# Binding an HTH cro/C1-type domain with a minibinder

How can a small protein pair with an exposed strand while also covering the greasy side chains around it? That is the problem posed by this site on an HTH cro/C1-type domain-containing protein, where backbone groups, hydrophobic residues and charges lie close together. The binder has 69 residues, arranged in three helices and a short strand. All structures and binding effects here are computed rather than measured, and may be mistaken.

Target sequence: MPIIVNVDLMLARRKMRLNTLAEKVGITPQNLSVLKTGRAKAIRFSTLEQLCAALECQPGDILSFEAGPPAAADATMPAPAPGEELAGI

Starting binder: PSELEKAEERLQKALEKNEYLPLNSGAARSFLLYLKYKKKGDEKEAARNAKILISYAERFRKAMEAANQ

Folding the sequences together gives this model.
Amino acid sequence: MPIIVNVDLMLARRKMRLNTLAEKVGITPQNLSVLKTGRAKAIRFSTLEQLCAALECQPGDILSFEAGPPAAADATMPAPAPGEELAGI
Amino acid sequence: PSELEKAEERLQKALEKNEYLPLNSGAARSFLLYLKYKKKGDEKEAARNAKILISYAERFRKAMEAANQ
Repeated sequence: MPIIVNVDLMLARRKMRLNTLAEKVGITPQNLSVLKTGRAKAIRFSTLEQLCAALECQPGDILSFEAGPPAAADATMPAPAPGEELAGI
Repeated sequence: PSELEKAEERLQKALEKNEYLPLNSGAARSFLLYLKYKKKGDEKEAARNAKILISYAERFRKAMEAANQ
């Protein structure tokens, strides 16, 4: 069961740009983009706290999971790029 | 100290050390369930999920350290 990362949704709700969020959190836009696209293997707890503060939300708003079988609509989700290990978070 | 208090102390220390939350389904699910049960006041389930989460976080950190040797 994949973990869903809702950073895009939260950026839209706050009308905040990716680069602005990255600056508020103190990470590179590249690392934030890896998290946003669901390719990050891990995130520091401190980074997660800073994301919640900047987006004025809770960890459960950023991360979610689905308990049931994958929906057919998700069949088009691209596979991770070869060689990608960690976002450097 | 209660099991929840012990688990939360370990989690707080992980936050101070900038320990990682693995985004695999096991670790992230345990983290979300810990938050859910803590909010509901279910200390037993909150403590159970906190311990699972810490185990995943510690294994991830050890794997990262081994890969760097």

At the start, the binder's strand and flanking loops hydrogen-bond to the backbone of target K41, I43 and F45, while its second helix covers target I3, P59, L63 and F65. Each variant is made from the template, the best design so far, and compared with it.

## The second helix and the strand region

What happens with L35G, which removes a side chain in the binder's second helix that rests on target P59?

Prediction: Binding is about the same in the model, and the template stays. G35 has no steady target contact, which suggests that this leucine contributes little.

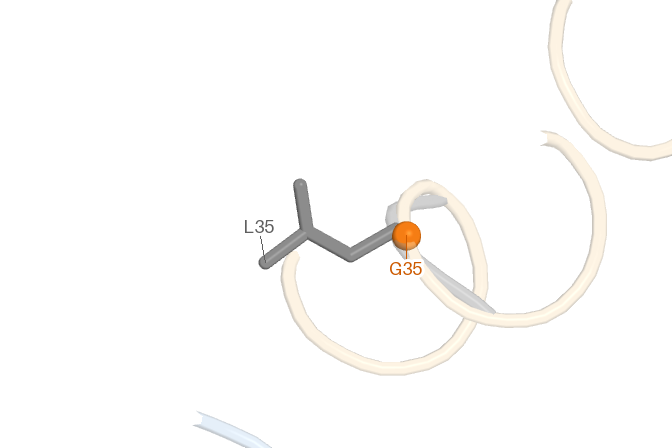
L35G is shown with the old side chain gray and the new residue orange; target residues, blue in these close-ups, are too distant to be drawn here. Only one of the repeated predictions is pictured each time, with dashes for its possible hydrogen bonds; the text follows the consensus of the predictions, so the two can differ.

Binder L21, in the strand, pairs with the backbone of target I43 and lies against I43 and F45. How does L21F fare?

Prediction: Predicted binding is much weaker, so leucine remains. The variant cannot be placed reliably on the target. A rigid ring may be too bulky to fit where the two backbones meet.

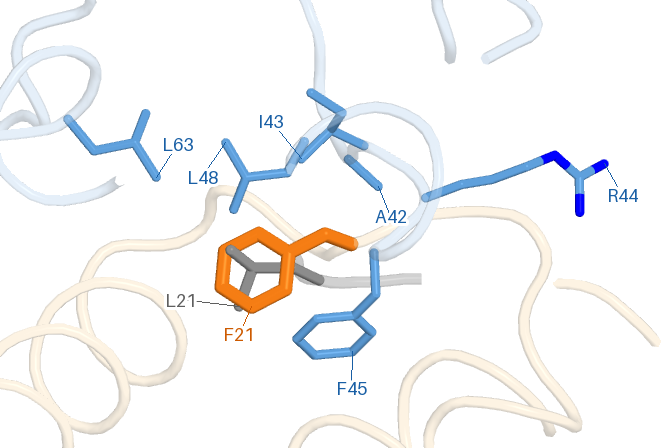
L21F is overlaid on the template's pose, near target I43, F45, L48 and L63.

What about L23Y? This binder loop leucine touches target A40, K41, A42, I43 and L63, and shares a backbone hydrogen bond with K41.

Prediction: The mutation makes predicted binding far weaker and is dropped. No dependable bound arrangement emerges, perhaps because the recess around position 23 cannot accommodate a large ring with a polar tip.

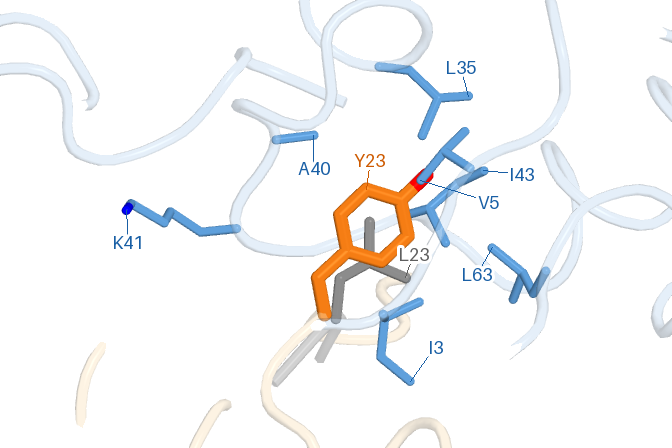
L23Y is overlaid on the template's pose, among target I3, V5, A40, K41, I43 and L63.

## Around target F45

Binder E19, in the loop before the strand, makes a backbone hydrogen bond with target F45. What does E19I do?

Prediction: Predicted binding is essentially unchanged, and E19 stays. I19 makes the same hydrogen bond, so this position probably contributes mainly through its backbone.

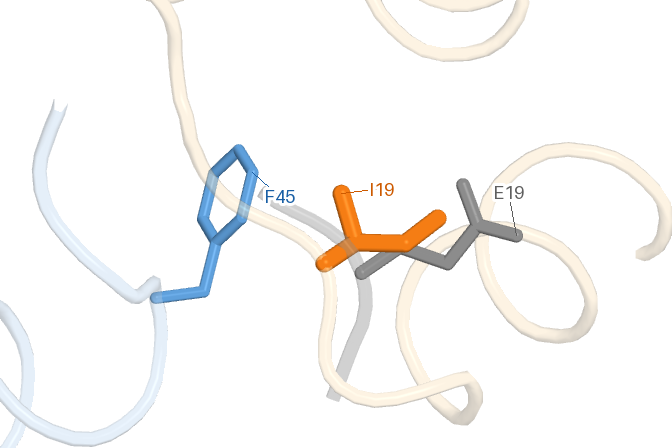
E19I is shown beside target F45.

In the binder's first helix, L15 leans on target F45. What follows from L15K?

Prediction: Predicted binding is stronger, and this variant becomes the template. K15 still touches F45 and also reaches target E49, forming a salt bridge, while binder N18 gains contact with target R44. Lysine likely suits this boundary because its carbon chain can cover the ring while its positive tip meets the acid.

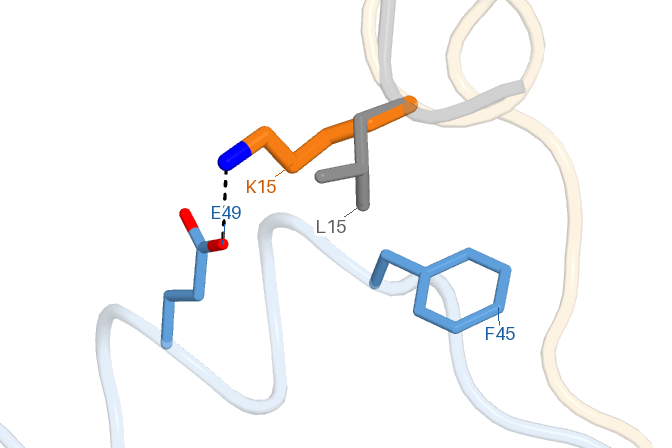
L15K is shown with target F45 and E49.

How does L21K fare, replacing the binder's strand leucine that sits against target I43 and F45?

Prediction: Much weaker binding is predicted, and the template keeps L21. The model finds no trustworthy placement. A plausible cause is the cost of burying a charge among hydrophobic residues without an acidic partner.

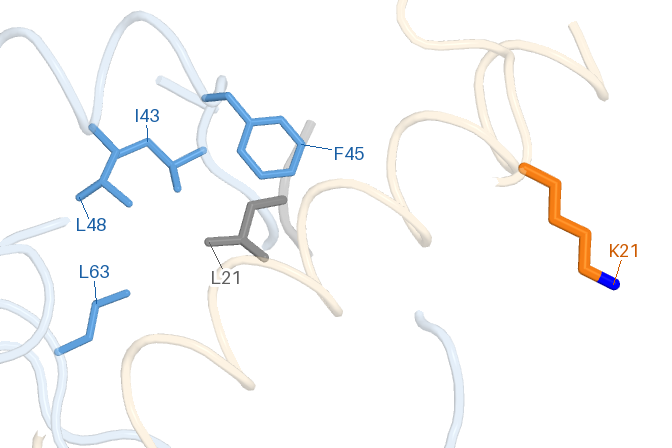
L21K is overlaid on the template's pose, near target I43, F45, L48 and L63.

## The rim and the target's tail

Binder R59, in the third helix, only grazes M77 in the target's C-terminal tail. What is the effect of R59I?

Prediction: There is no clear change in predicted binding, so R59 stays. I59 settles against M77, and binder R29 picks up target P70. These added contacts with the tail appear to be worth little.

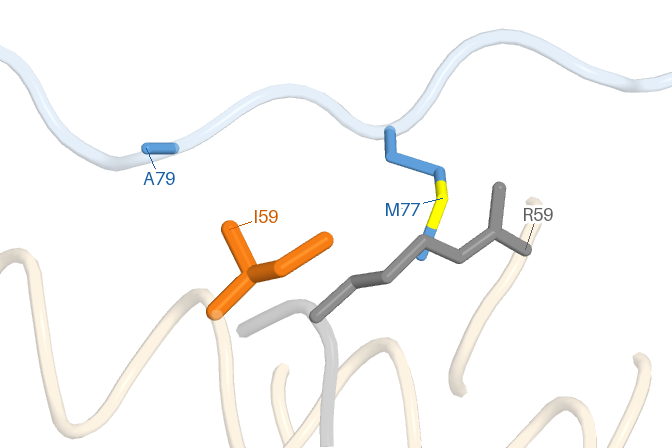
R59I is shown with target M77 and A79.

Binder loop residue N18 touches target R44 and hydrogen-bonds to target S46. What happens with N18T?

Prediction: Predicted binding holds about level, and the template is retained. T18 makes no lasting contact with the target. The lost interactions may count for little because water can satisfy these polar groups too.

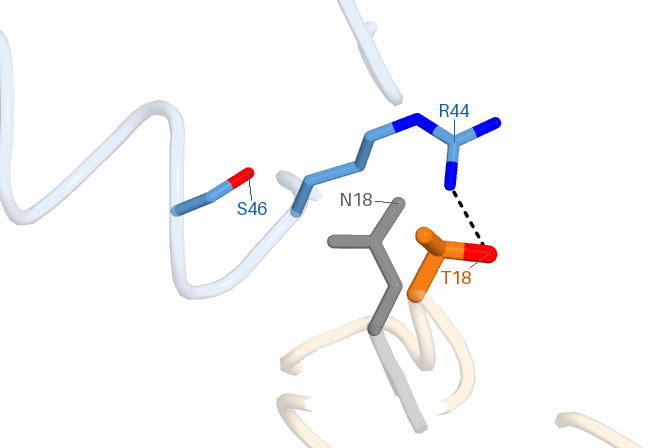
N18T is shown with target R44 and S46.

What does S25P/R59S do? In the binder's second helix, S25 hydrogen-bonds to the backbone of target M1 and to target D74, which it also rests against; binder R59 skims target M77.

Prediction: The pair leaves predicted binding about where it was, and neither mutation is carried forward. P25 only brushes target M1 and I3, S59 remains at the edge of M77, and binder F31 gains contact with target L63. The serine's hydrogen bonds seem dispensable, although the two mutations could offset each other.

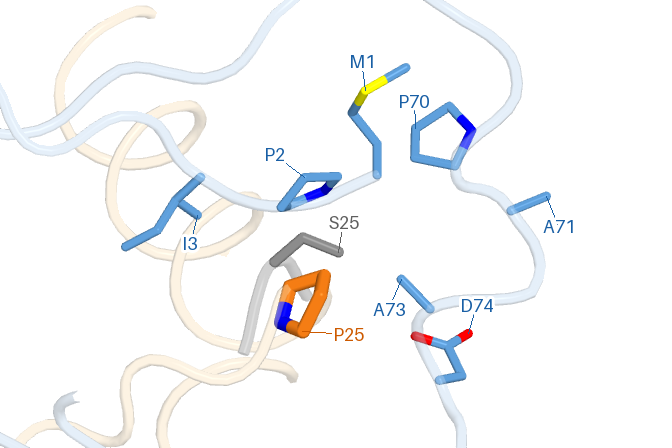
S25P is shown near target M1, P2, I3 and D74.

Binder N24, in the loop leading into the second helix, lies against target P78. How does N24A fare?

Prediction: Predicted binding is far weaker, and N24 stays. The variant has no well-defined position on the target. The P78 contact alone hardly explains this; asparagine's polar side chain may help shape the loop or hold it in place.

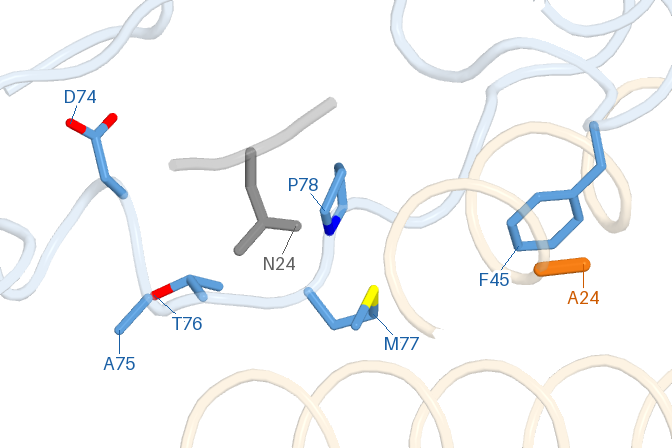
N24A is overlaid on the template's pose, near target F45, D74, M77 and P78.

## The hydrophobic face and its borders

Binder L21 touches target I43 and F45, while binder A28, in the second helix, touches target I3. What comes of L21M/A28V?

Prediction: Together they give stronger predicted binding, and both enter the template. M21 keeps the backbone bond to I43 and the contact with F45, though it no longer packs against I43. V28 reaches target L63 as well as I3. Elsewhere, binder S25 gains target I3, while binder N18 and L32 lose their packing with target R44 and L63, respectively. Valine may fill spare room while flexible methionine adapts to the strand pairing, but neither mutation can be credited alone.

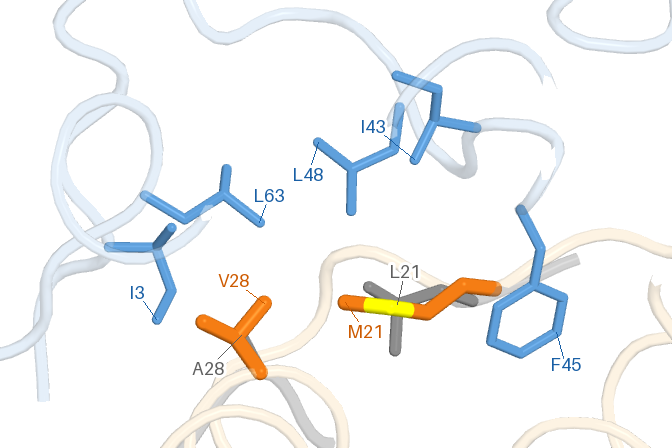
L21M/A28V is shown with target I3, I43, F45, L48 and L63.

What about L11I/L23H? Binder L11, in the first helix, touches target F45, and binder L23 nestles among target A40 through I43 and L63.

Prediction: This variant's predicted binding is much weaker, so both leucines remain. I11 has no steady target contact. H23 keeps the backbone bond to target K41, touches I3 and K41, and hydrogen-bonds to the backbone of A40, but gives up packing with A40, A42, I43 and L63. Poorer hydrophobic coverage at either position, or both, could be responsible.

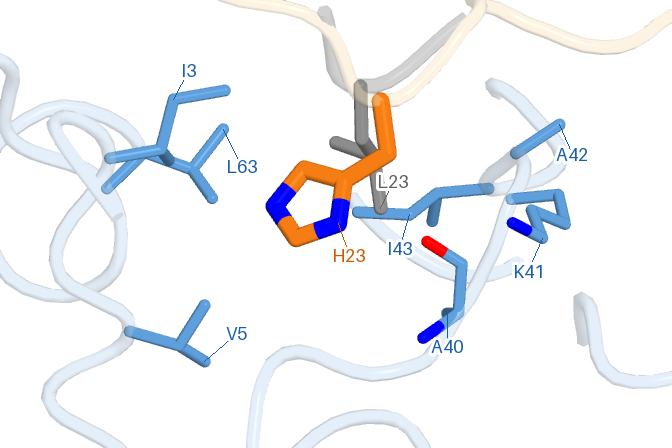
L23H is shown among target I3, A40, K41, A42, I43 and L63.

What happens when N24M replaces the binder's loop asparagine, next to target P78, with a longer, nonpolar side chain?

Prediction: Binding is predicted to be far weaker, and the template is unchanged. No reliable complex is obtained. Since alanine fares similarly, the missing amide is a likelier cause than size alone.

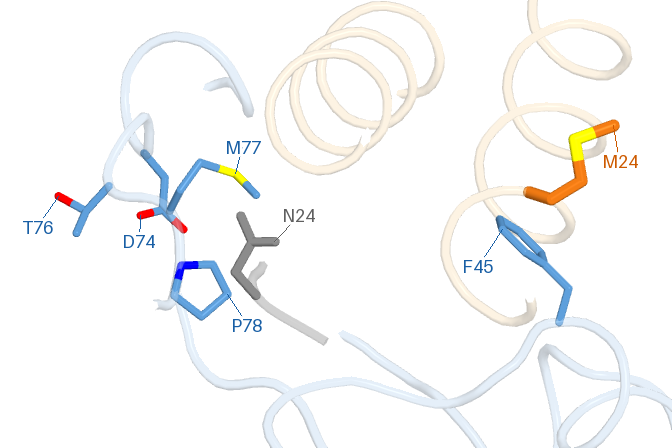
N24M is overlaid on the template's pose, near target F45, D74, M77 and P78.

Binder A57, in the third helix, touches target F45. What does A57I bring?

Prediction: Predicted binding is much the same, and A57 stays. I57 still meets F45. Binder N18 and M21 regain packing with target R44 and I43, but binder L53 loses F45 and binder Y56 loses a hydrogen bond to the backbone of target D74. The gains and losses may cancel.

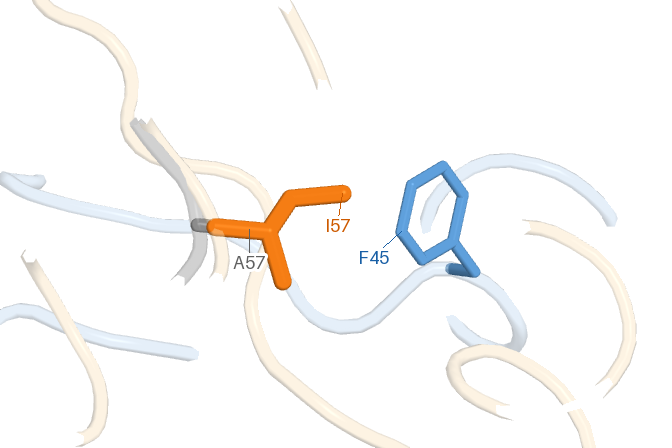
A57I is shown beside target F45.

How does N24W fare, putting a broad aromatic ring where the binder's asparagine meets target P78?

Prediction: The result is much weaker predicted binding, and N24 is kept. The binding geometry is left uncertain. With small, flexible and aromatic replacements all costly, the loop seems to depend on asparagine's particular shape and hydrogen bonding.

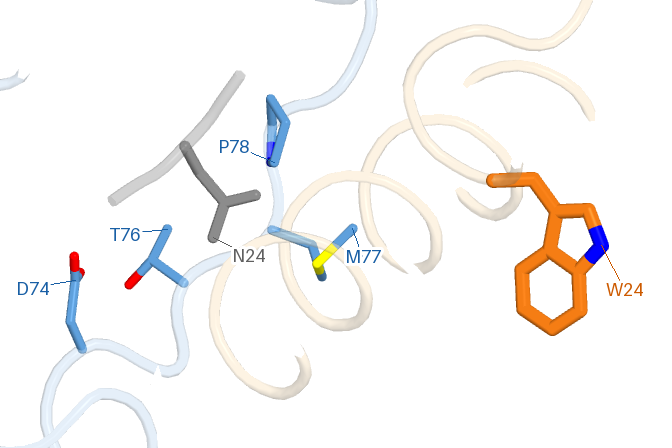
N24W is overlaid on the template's pose, near target D74, T76, M77 and P78.

Binder L23 contacts target A40 through I43 and L63, with a backbone bond to K41. What follows from L23M?

Prediction: Predicted binding is stronger, and the variant becomes the template. M23 keeps the backbone bond and the contacts with A40 through I43, though not L63, and binder M21 packs against target I43 again. An unbranched, nonpolar chain may fit this recess more easily than leucine or a ring, letting the neighbouring strand settle.

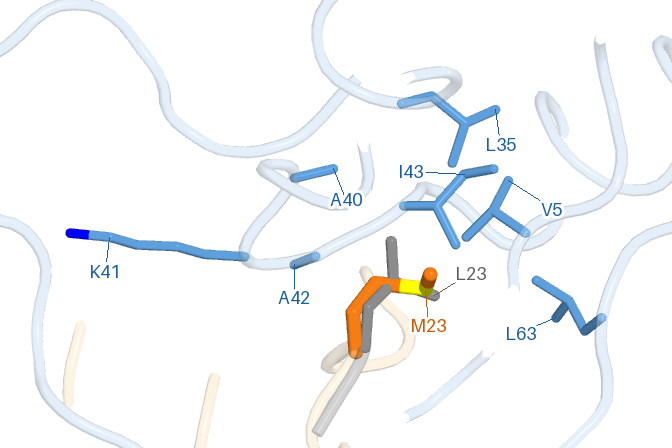
L23M is shown among target V5, L35, A40, K41, A42, I43 and L63.

## The whole interface

The best design carries L15K/L21M/L23M/A28V. Its predicted binding is much stronger than the starting binder's, and its interface is modelled with confidence.

Final binder: PSELEKAEERLQKAKEKNEYMPMNSGAVRSFLLYLKYKKKGDEKEAARNAKILISYAERFRKAMEAANQ

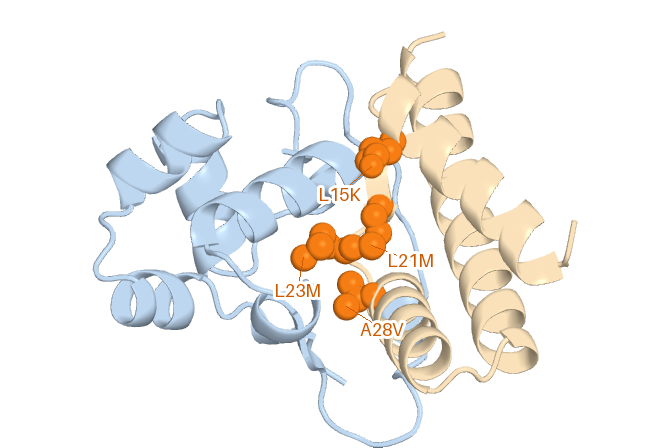
The final complex is shown with the target pale blue, the binder pale orange and the side chains that differ from the start as orange spheres.

What does this target want from a binder?

The predictions favor backbone pairing with target K41, I43 and F45, surrounded by well-fitted hydrophobic side chains. Binder positions 21 and 23 suit nonpolar, nonaromatic residues: methionine is preferred at 23, and methionine at 21 is favored in combination with valine at 28, which covers target I3 and L63. Lysine at 15 spans target F45 and E49. Position 24 favors asparagine, which hydrogen-bonds to the backbone of target D74 in the final model. Binder L11, F31, L32 and L53 add hydrophobic cover, though none is varied alone.

The mutations tried at binder positions 18, 19, 25, 35, 57 and 59 make little predicted difference. The predictions argue against a ring or a positive charge at 21, a polar ring at 23, and nonpolar replacements for the asparagine at 24.